This site on a bacterial thioredoxin-like fold domain-containing protein poses a problem of mixed chemistry. A helix and neighbouring loops set hydrocarbon side chains among acidic and basic ones, so a binder has to cover greasy surface without stranding the charges beside it.

Target sequence: MIPSQKEKILIEVISEGPHCIPCEYAIKSVREVAPDFGERMEWRVVLLKEREGAERFLELTRKLGKPPPIPSILINQRVMFERIPGPHLLRTTIERVLEGKEGECQDEKTF

Starting minibinder, 63 residues: MSEEEEEALEKAIDEAFEKFFKSLDEADKQFTKKNGGYYYSTEYRKIIAKIVAELIKVLEAIQ

Predicted structure:
């Protein structure tokens, strides 16, 4: 099995709905950068006013030990930003996560 | 768990989520009226956090 070929990040935007202007900015940022990553990235909106979204939010709350901020962007179930990033910072952060997950380790740096 | 117990649990969970959605809608209306449609403030975040905490508390009590 070669596990590195199947590495995919999951990005989740916590939103309470379209009337939440900061929520919409977060969605816009993710939507703008998503094409750059293709199949290496999957993203979705965790919409609090729908049962499925509320259930996912609770699952994340249990995993994190506290509710994620609203709005927020999570990468692989971790809150990575204190403020909602624009596309530039988001892209750079996703790239760093993908590099770490694709075998960036101390030994590889000696090459 | 019996089928009757499972149905009662599911109904209680459904009701908890319906209360949660209603509370979110009420908070949105109240905040929109007060701030002319501008959503973002520390006060708003605290209100939403309380609504979320209440849902968690109710769901834990049911289980």
């Amino acid at each position: 099995m070669i596990p590195s070929q199947k590495e995919k990040i999951l990005i989740e935007v916590i939103s309470e709905g379209p009337h939440c202007i900061p929520c919409e900015y977060a969605i816009k940022s993710v939507r703008e950068v998503a094409p750059d990553f293709g199949e290496r990235m999957e993203w979705r909106v965790v919409l609090l006013k729908e049962r499925e979204g509320a259930e996912r939010f609770l699952e994340l709350t249990r995993k994190l030990g506290k509710p994620p901020p609203i709005p927020s962007i999570l990468i692989n179930q971790r809150v990575m930003f204190e403020r909602i990033p624009g596309p530039h910072l988001l892209r750079t952060t996703i790239e760093r996560v993908l590099e770490g997950k694709e075998g960036e380790c101390q030994d590889e740096k000696t090459f | 768990m019996s089928e009757e117990e499972e149905e009662a649990l599911e109904k209680a969970i459904d009701e908890a989520f319906e209360k949660f959605f209603k509370s979110l809608d009420e908070a949105d209306k109240q905040f929109t009226k007060k701030n002319g449609g501008y959503y973002y403030s520390t006060e708003y975040r605290k209100i939403i956090a309380k609504i979320v905490a209440e849902l968690i508390k109710v769901l834990e009590a049911i289980q």

The binder meets the target with two helices and the loop between them. All structures and binding outcomes here are computational estimates, and none has been measured. Edits are always to the binder, and each mutant is built on and compared with the best design so far.

## Mutant 1

D14N neutralizes a helix 1 salt bridge to target R51, and Y39P replaces a loop ring resting on target C20. The model says the interface stays about as strong. N14 hydrogen-bonds to R51, perhaps standing in for the bridge, while P39 finds no lasting partner. Neither edit is kept.

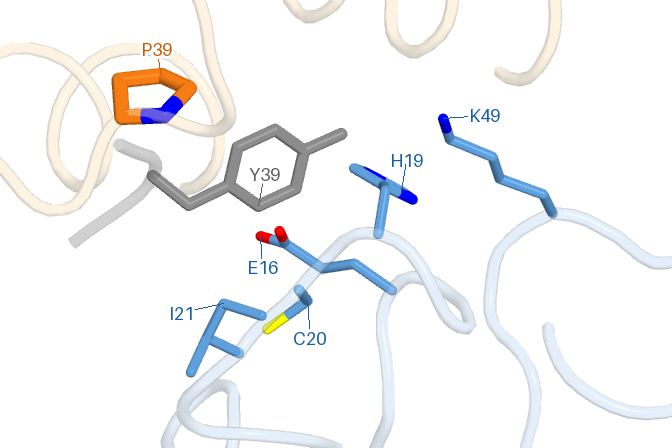
Y39P near target E16, H19, C20, I21 and K49, with the old side chain gray, the new orange and the target blue. Throughout, dashed lines are the polar contacts of just the one model drawn; some don't hold up in repeat predictions, and the text doesn't count them.

## Mutant 2

E7A removes an unengaged helix 1 acid. D28R reverses a charge on that helix, paired with target K49 but close to acidic E16. I56M alters helix 2's contact with target L58. Together they make for a better predicted binder and are carried forward. R28 bridges to E16 and hydrogen-bonds to target H19, while M56 also reaches target R62. Turning repulsion into attraction plausibly outweighs the lost bridges to K49, though no edit is isolated.

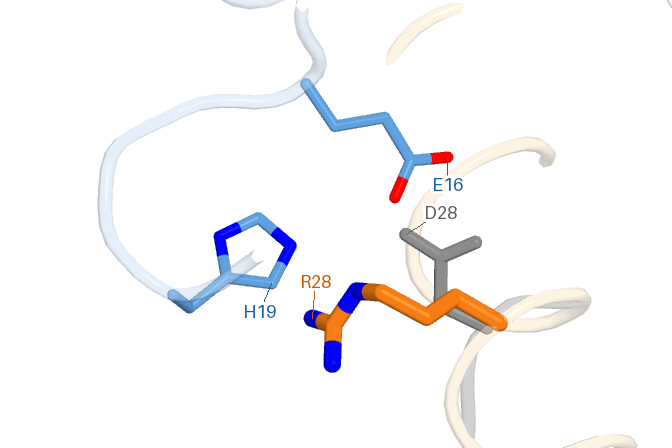
D28R with target E16 and H19, the old binder laid onto the new pose.

## Mutant 3

F21Y adds a hydroxyl to a helix 1 ring nestled against target L48, K49, E50, R51 and A54. V52W enlarges a helix 2 contact with target F57 and P67. Predicted affinity is greatly diminished. The model cannot place the binder reliably; crowding at either position could be responsible.

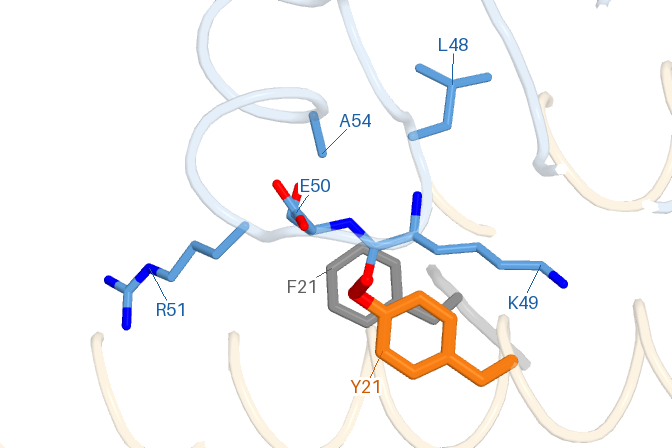
F21Y with target L48, K49, E50, R51 and A54.

## Mutant 4

F17L shrinks a helix 1 ring lying across target R51, A54 and E55, and L55R charges helix 2's leucine beside target L58. According to the structural model, binding decreases sharply. L17 retains only R51, R55 has no stable partner, and binder F21 and L24 lose contacts too. Lost hydrophobic cover is the likely cost.

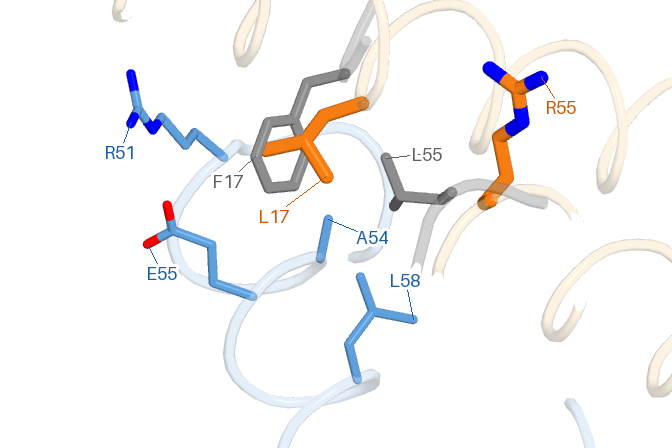
F17L and L55R with target R51, A54, E55 and L58.

## Mutant 5

D14Y and F17N replace the salt bridge and the ring at target R51, while Y44R replaces a helix 2 hydrogen bond to target E16. With these present, the binder's hold is expected to loosen greatly. No dependable pose emerges, so the blame cannot be divided.

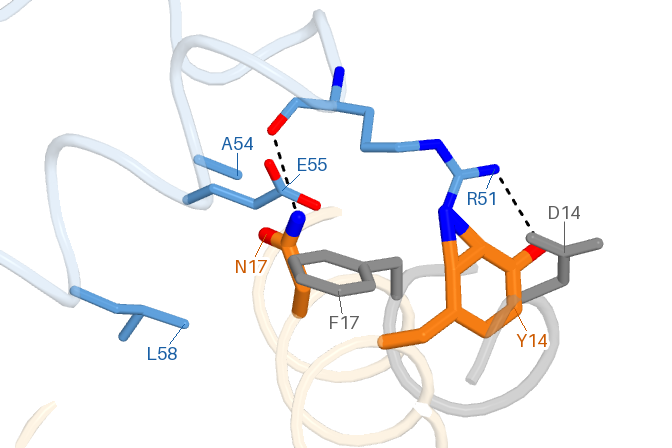
F17N and D14Y with target R51, A54, E55 and L58.

## Mutant 6

In helix 1, E10T removes a salt bridge to target R51 and F20K replaces a ring against target A54. Y44H changes a partner of target E16. The model says the interface weakens greatly. The pose is uncertain, but lysine seems poorly suited to covering alanine's methyl group.

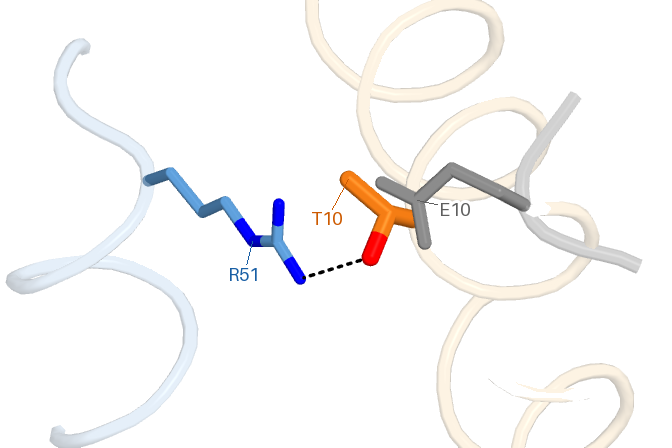
E10T with target R51.

## Mutant 7

F17K alone swaps the ring over target R51, A54 and E55 for a flexible cation. It makes for a far worse predicted binder, with no trustworthy pose. Lysine probably supplies too little flat surface and brings unwelcome charge near R51.

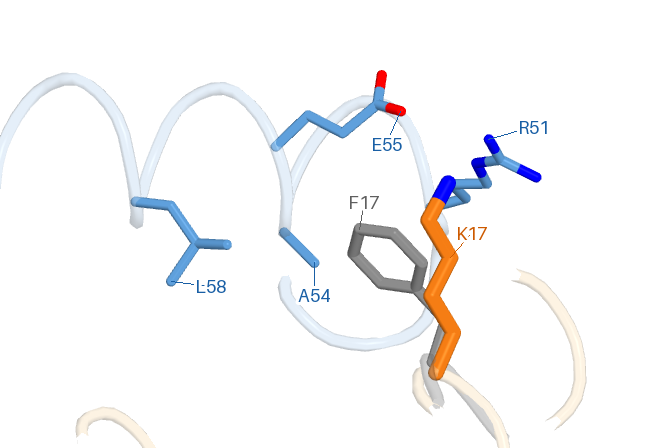
F17K with target R51, A54, E55 and L58, the mutant laid onto the earlier design's pose.

## Mutant 8

V52L lengthens the helix 2 side chain against target F57 and P67. Predicted affinity falls steeply. Leucine additionally touches target L58 and T61, yet binder M56 loses target R62. The extra bulk may wedge the helix out of position: more contact need not mean better fit.

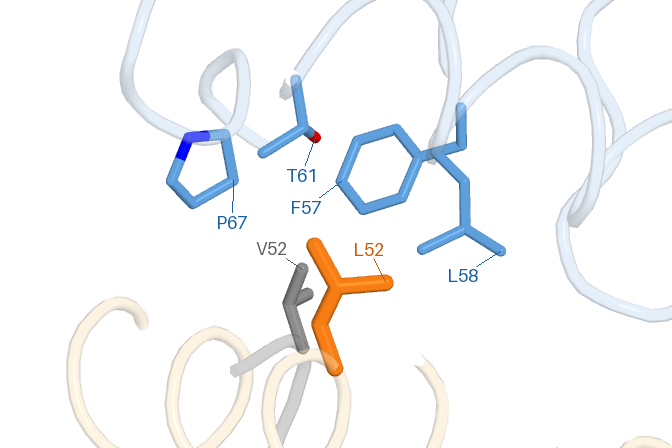
V52L with target F57, L58, T61 and P67.

## Mutant 9

F20W and F21W enlarge the rings that share target A54, and A49L enlarges a helix 2 residue grazing target P67. Modelled binding decreases sharply. W20 spreads to target L48 and F57, and L49 settles on P67, but W21 leaves target E50, R51 and A54, and binder V52 loses F57. The larger side chains appear to displace existing packing.

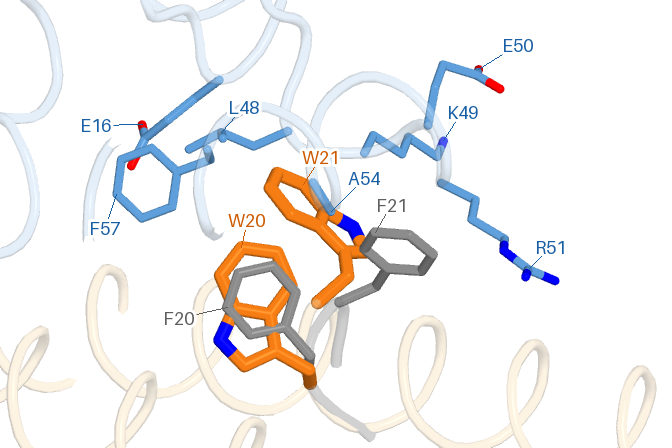
F21W and F20W with target E16, L48, K49, E50, R51, A54 and F57.

## Mutant 10

Y40R replaces a loop ring skimming target P71 and I84, and Y44N shortens a hydrogen-bond partner of target E16. The binder's grip is expected to hold. R40 bonds to the backbone of target E82 while N44 disengages, so either the changes offset or neither matters much. Neither is kept.

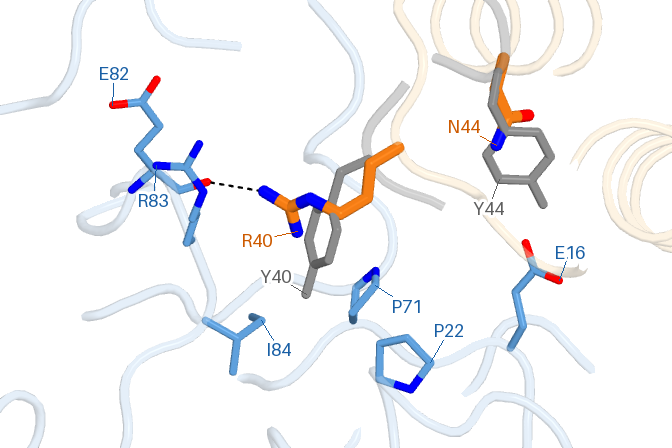
Y40R and Y44N with target E16, P22, P71, E82, R83 and I84.

## Mutant 11

Y40F removes only the hydroxyl from that loop ring near target P71 and I84. The model says the interface remains intact. F40 just brushes target E82, suggesting a peripheral position. Tyrosine stays.

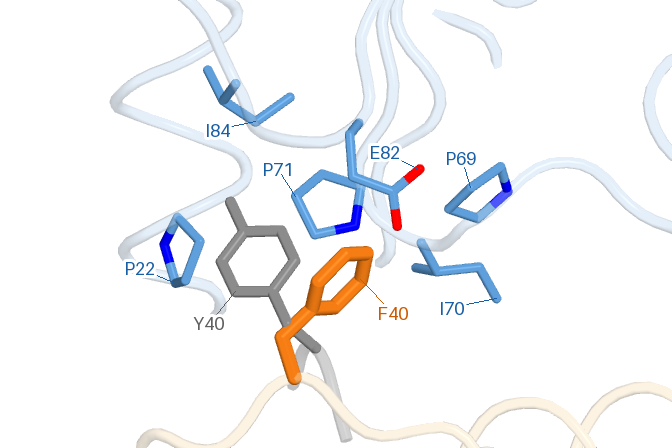
Y40F with target P22, P69, I70, P71, E82 and I84.

## Mutant 12

D14S and R28N remove the charges paired with target R51 and E16, and V52P puts proline into helix 2 against target F57 and P67. The predicted result is a far worse binder. Both salt bridges vanish, although N28 still bonds to target H19. P52 keeps valine's partners but, lacking a backbone NH, may strain the helix.

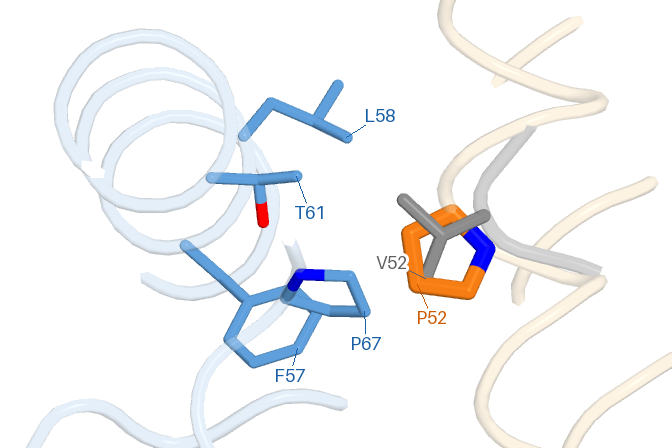
V52P with target F57, L58, T61 and P67.

## Mutant 13

R45Q neutralizes a helix 2 residue lying on target P69. Predicted affinity is retained. Q45 hydrogen-bonds to the backbone of target I70 and the binder loop gains contacts, while helix 1 loses some, apparently an even trade. The edit is set aside.

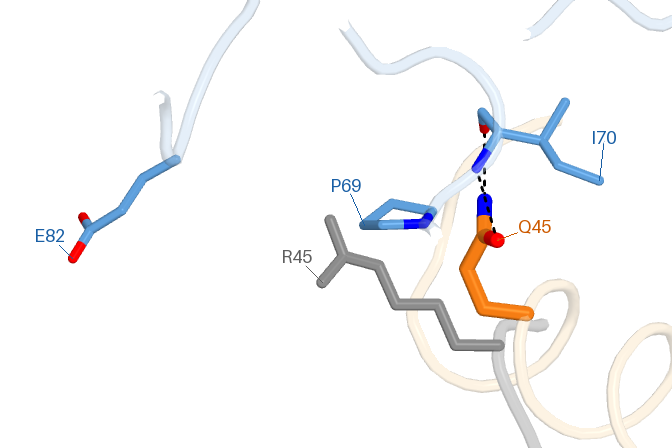
R45Q with target P69, I70 and E82.

## Mutant 14

I13Q makes polar a helix 1 residue at the fringe of target R51. According to the model, binding is essentially unaffected. Q13 hydrogen-bonds to R51 as binder E10 loses its bridge there, so one partner seems to replace another. Isoleucine stays.

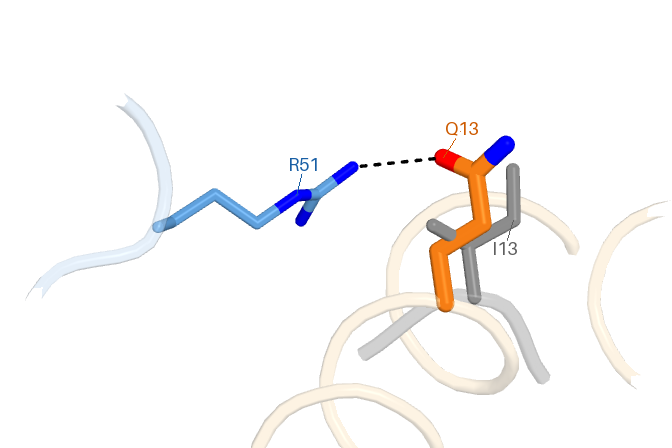
I13Q with target R51.

## Mutant 15

F17Y adds a hydroxyl to the ring over target R51, A54 and E55. With it, the binder's hold is expected to tighten, and the edit is carried forward. Y17 keeps those contacts and also reaches target L58. Unlike leucine, asparagine or lysine, tyrosine preserves the aromatic face, and its polar tip probably suits the charged surroundings.

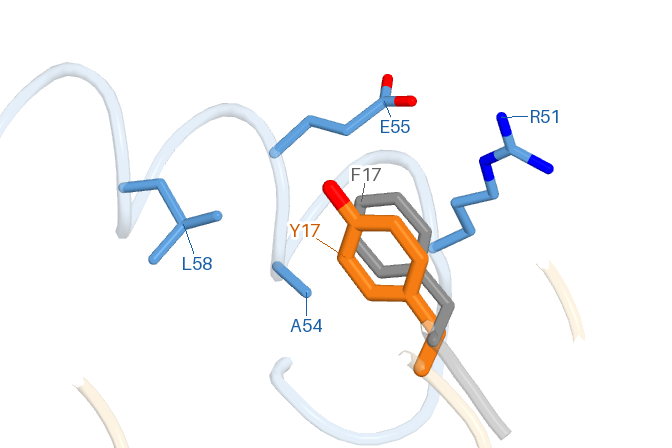
F17Y with target R51, A54, E55 and L58.

## Mutant 16

E10K reverses a charge now only loosely near target R51, L24T shrinks a helix 1 contact with target L48, and L55Y enlarges the contact with target L58. The model says the interface weakens greatly. Without a reliable pose, repulsion, lost packing and crowding all remain possible causes.

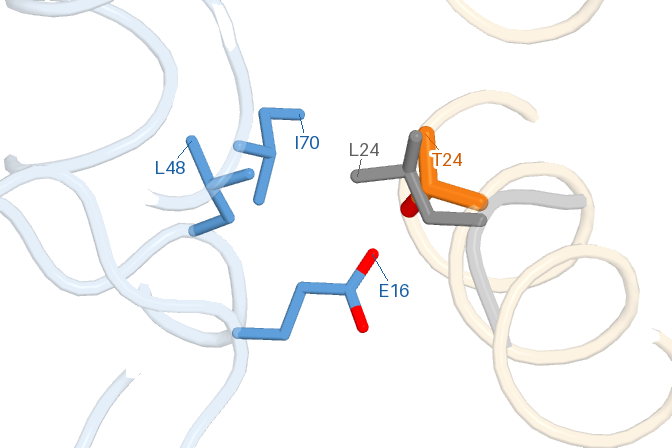
L24T with target E16, L48 and I70.

## Mutant 17

R45N puts a short amide in place of the arginine on target P69. It makes for an essentially unchanged predicted binder. Like glutamine, asparagine bonds to the backbone of target I70. Binder Y40 gains a bond to target E16 as R28 loses its bridge there, perhaps cancelling out. Arginine stays.

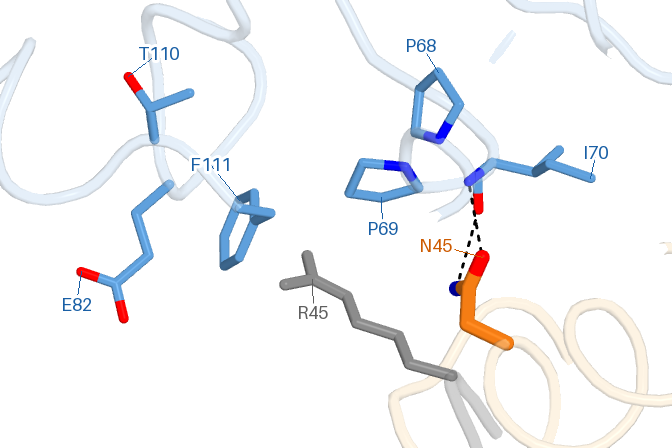
R45N with target P68, P69, I70, E82, T110 and F111.

## Mutant 18

D14N again neutralizes the bridge to target R51, now alongside I48V, which trims helix 2's contact with target I70. Predicted affinity improves, and both are carried forward. N14 hydrogen-bonds to R51, V48 still meets I70, and binder Y38 gains a hydrogen bond to target E16. The smaller valine may let the binder settle, but neither edit is tested alone.

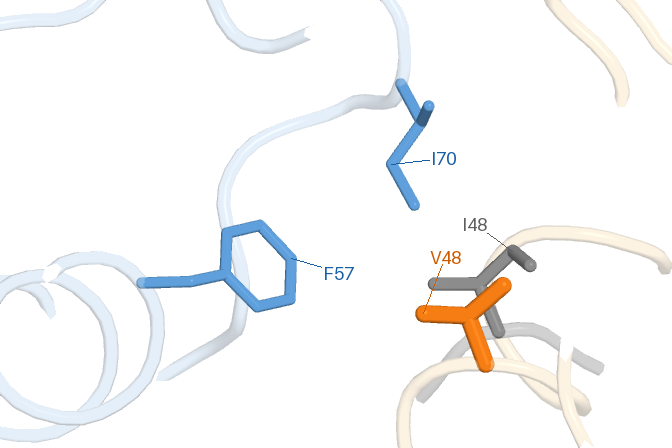
I48V with target F57 and I70.

## Mutant 19

I13K puts a charge where isoleucine now rests on target R51. R45N replaces an arginine touching target P69 and F111, close to like-charged K66. V52T makes polar the contact with target F57, T61 and P67. Modelled binding is about the same. K13 only grazes R51, N45 bonds to the target I70 backbone, and T52 keeps just F57. Threonine's valine-like shape may explain its tolerance. None is kept.

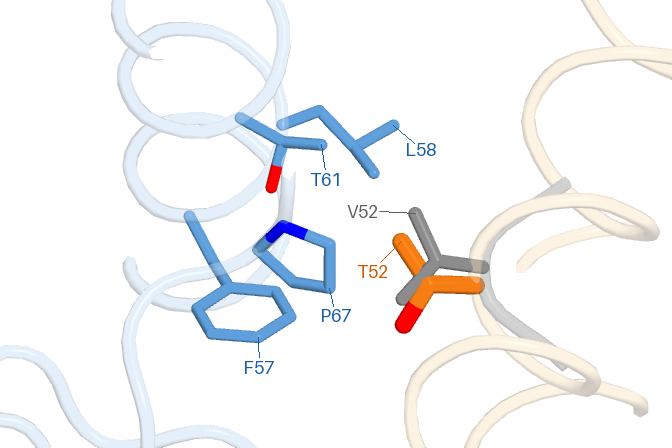
V52T with target F57, L58, T61 and P67.

## What this target wants

The best design overall is mutant 18, carrying E7A, D14N, F17Y, D28R, I48V and I56M. It is predicted to bind far better than the start, with a confidently modelled interface.

Final sequence: MSEEEEAALEKAINEAYEKFFKSLDEARKQFTKKNGGYYYSTEYRKIVAKIVAELMKVLEAIQ

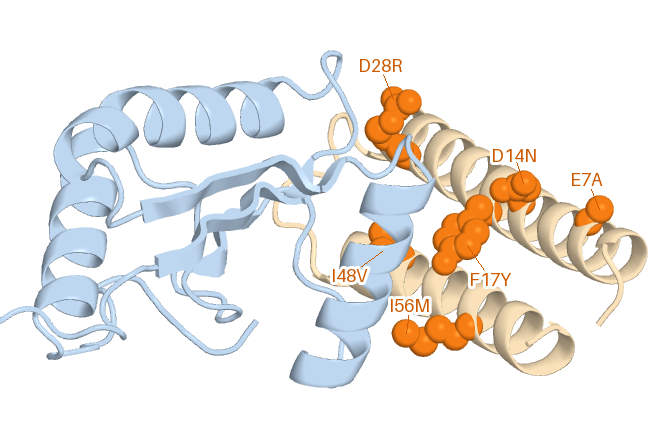
The final complex, target pale blue and binder pale orange, with side chains that differ from the start as orange spheres.

The predictions favor an aromatic ring at binder position 17, preferably tyrosine, across target R51, A54, E55 and L58. Beside it, the best design retains binder F20, F21 and L24 over target A54 and L48. Polar partners line the edges: binder E10 and N14 for target R51, and binder R28 and Y38 for target E16, though their individual contributions are unresolved.

On helix 2, the predictions favor compact, branched side chains at 48 and 52, facing target I70 and F57, with L55 and M56 covering target L58. Binder positions 13, 40 and 45 tolerate substitution. They argue most clearly against lysine at 17 and leucine at 52. Combinations that put tryptophan or charge into the hydrophobic contacts, or proline into helix 2, also fare badly in the model.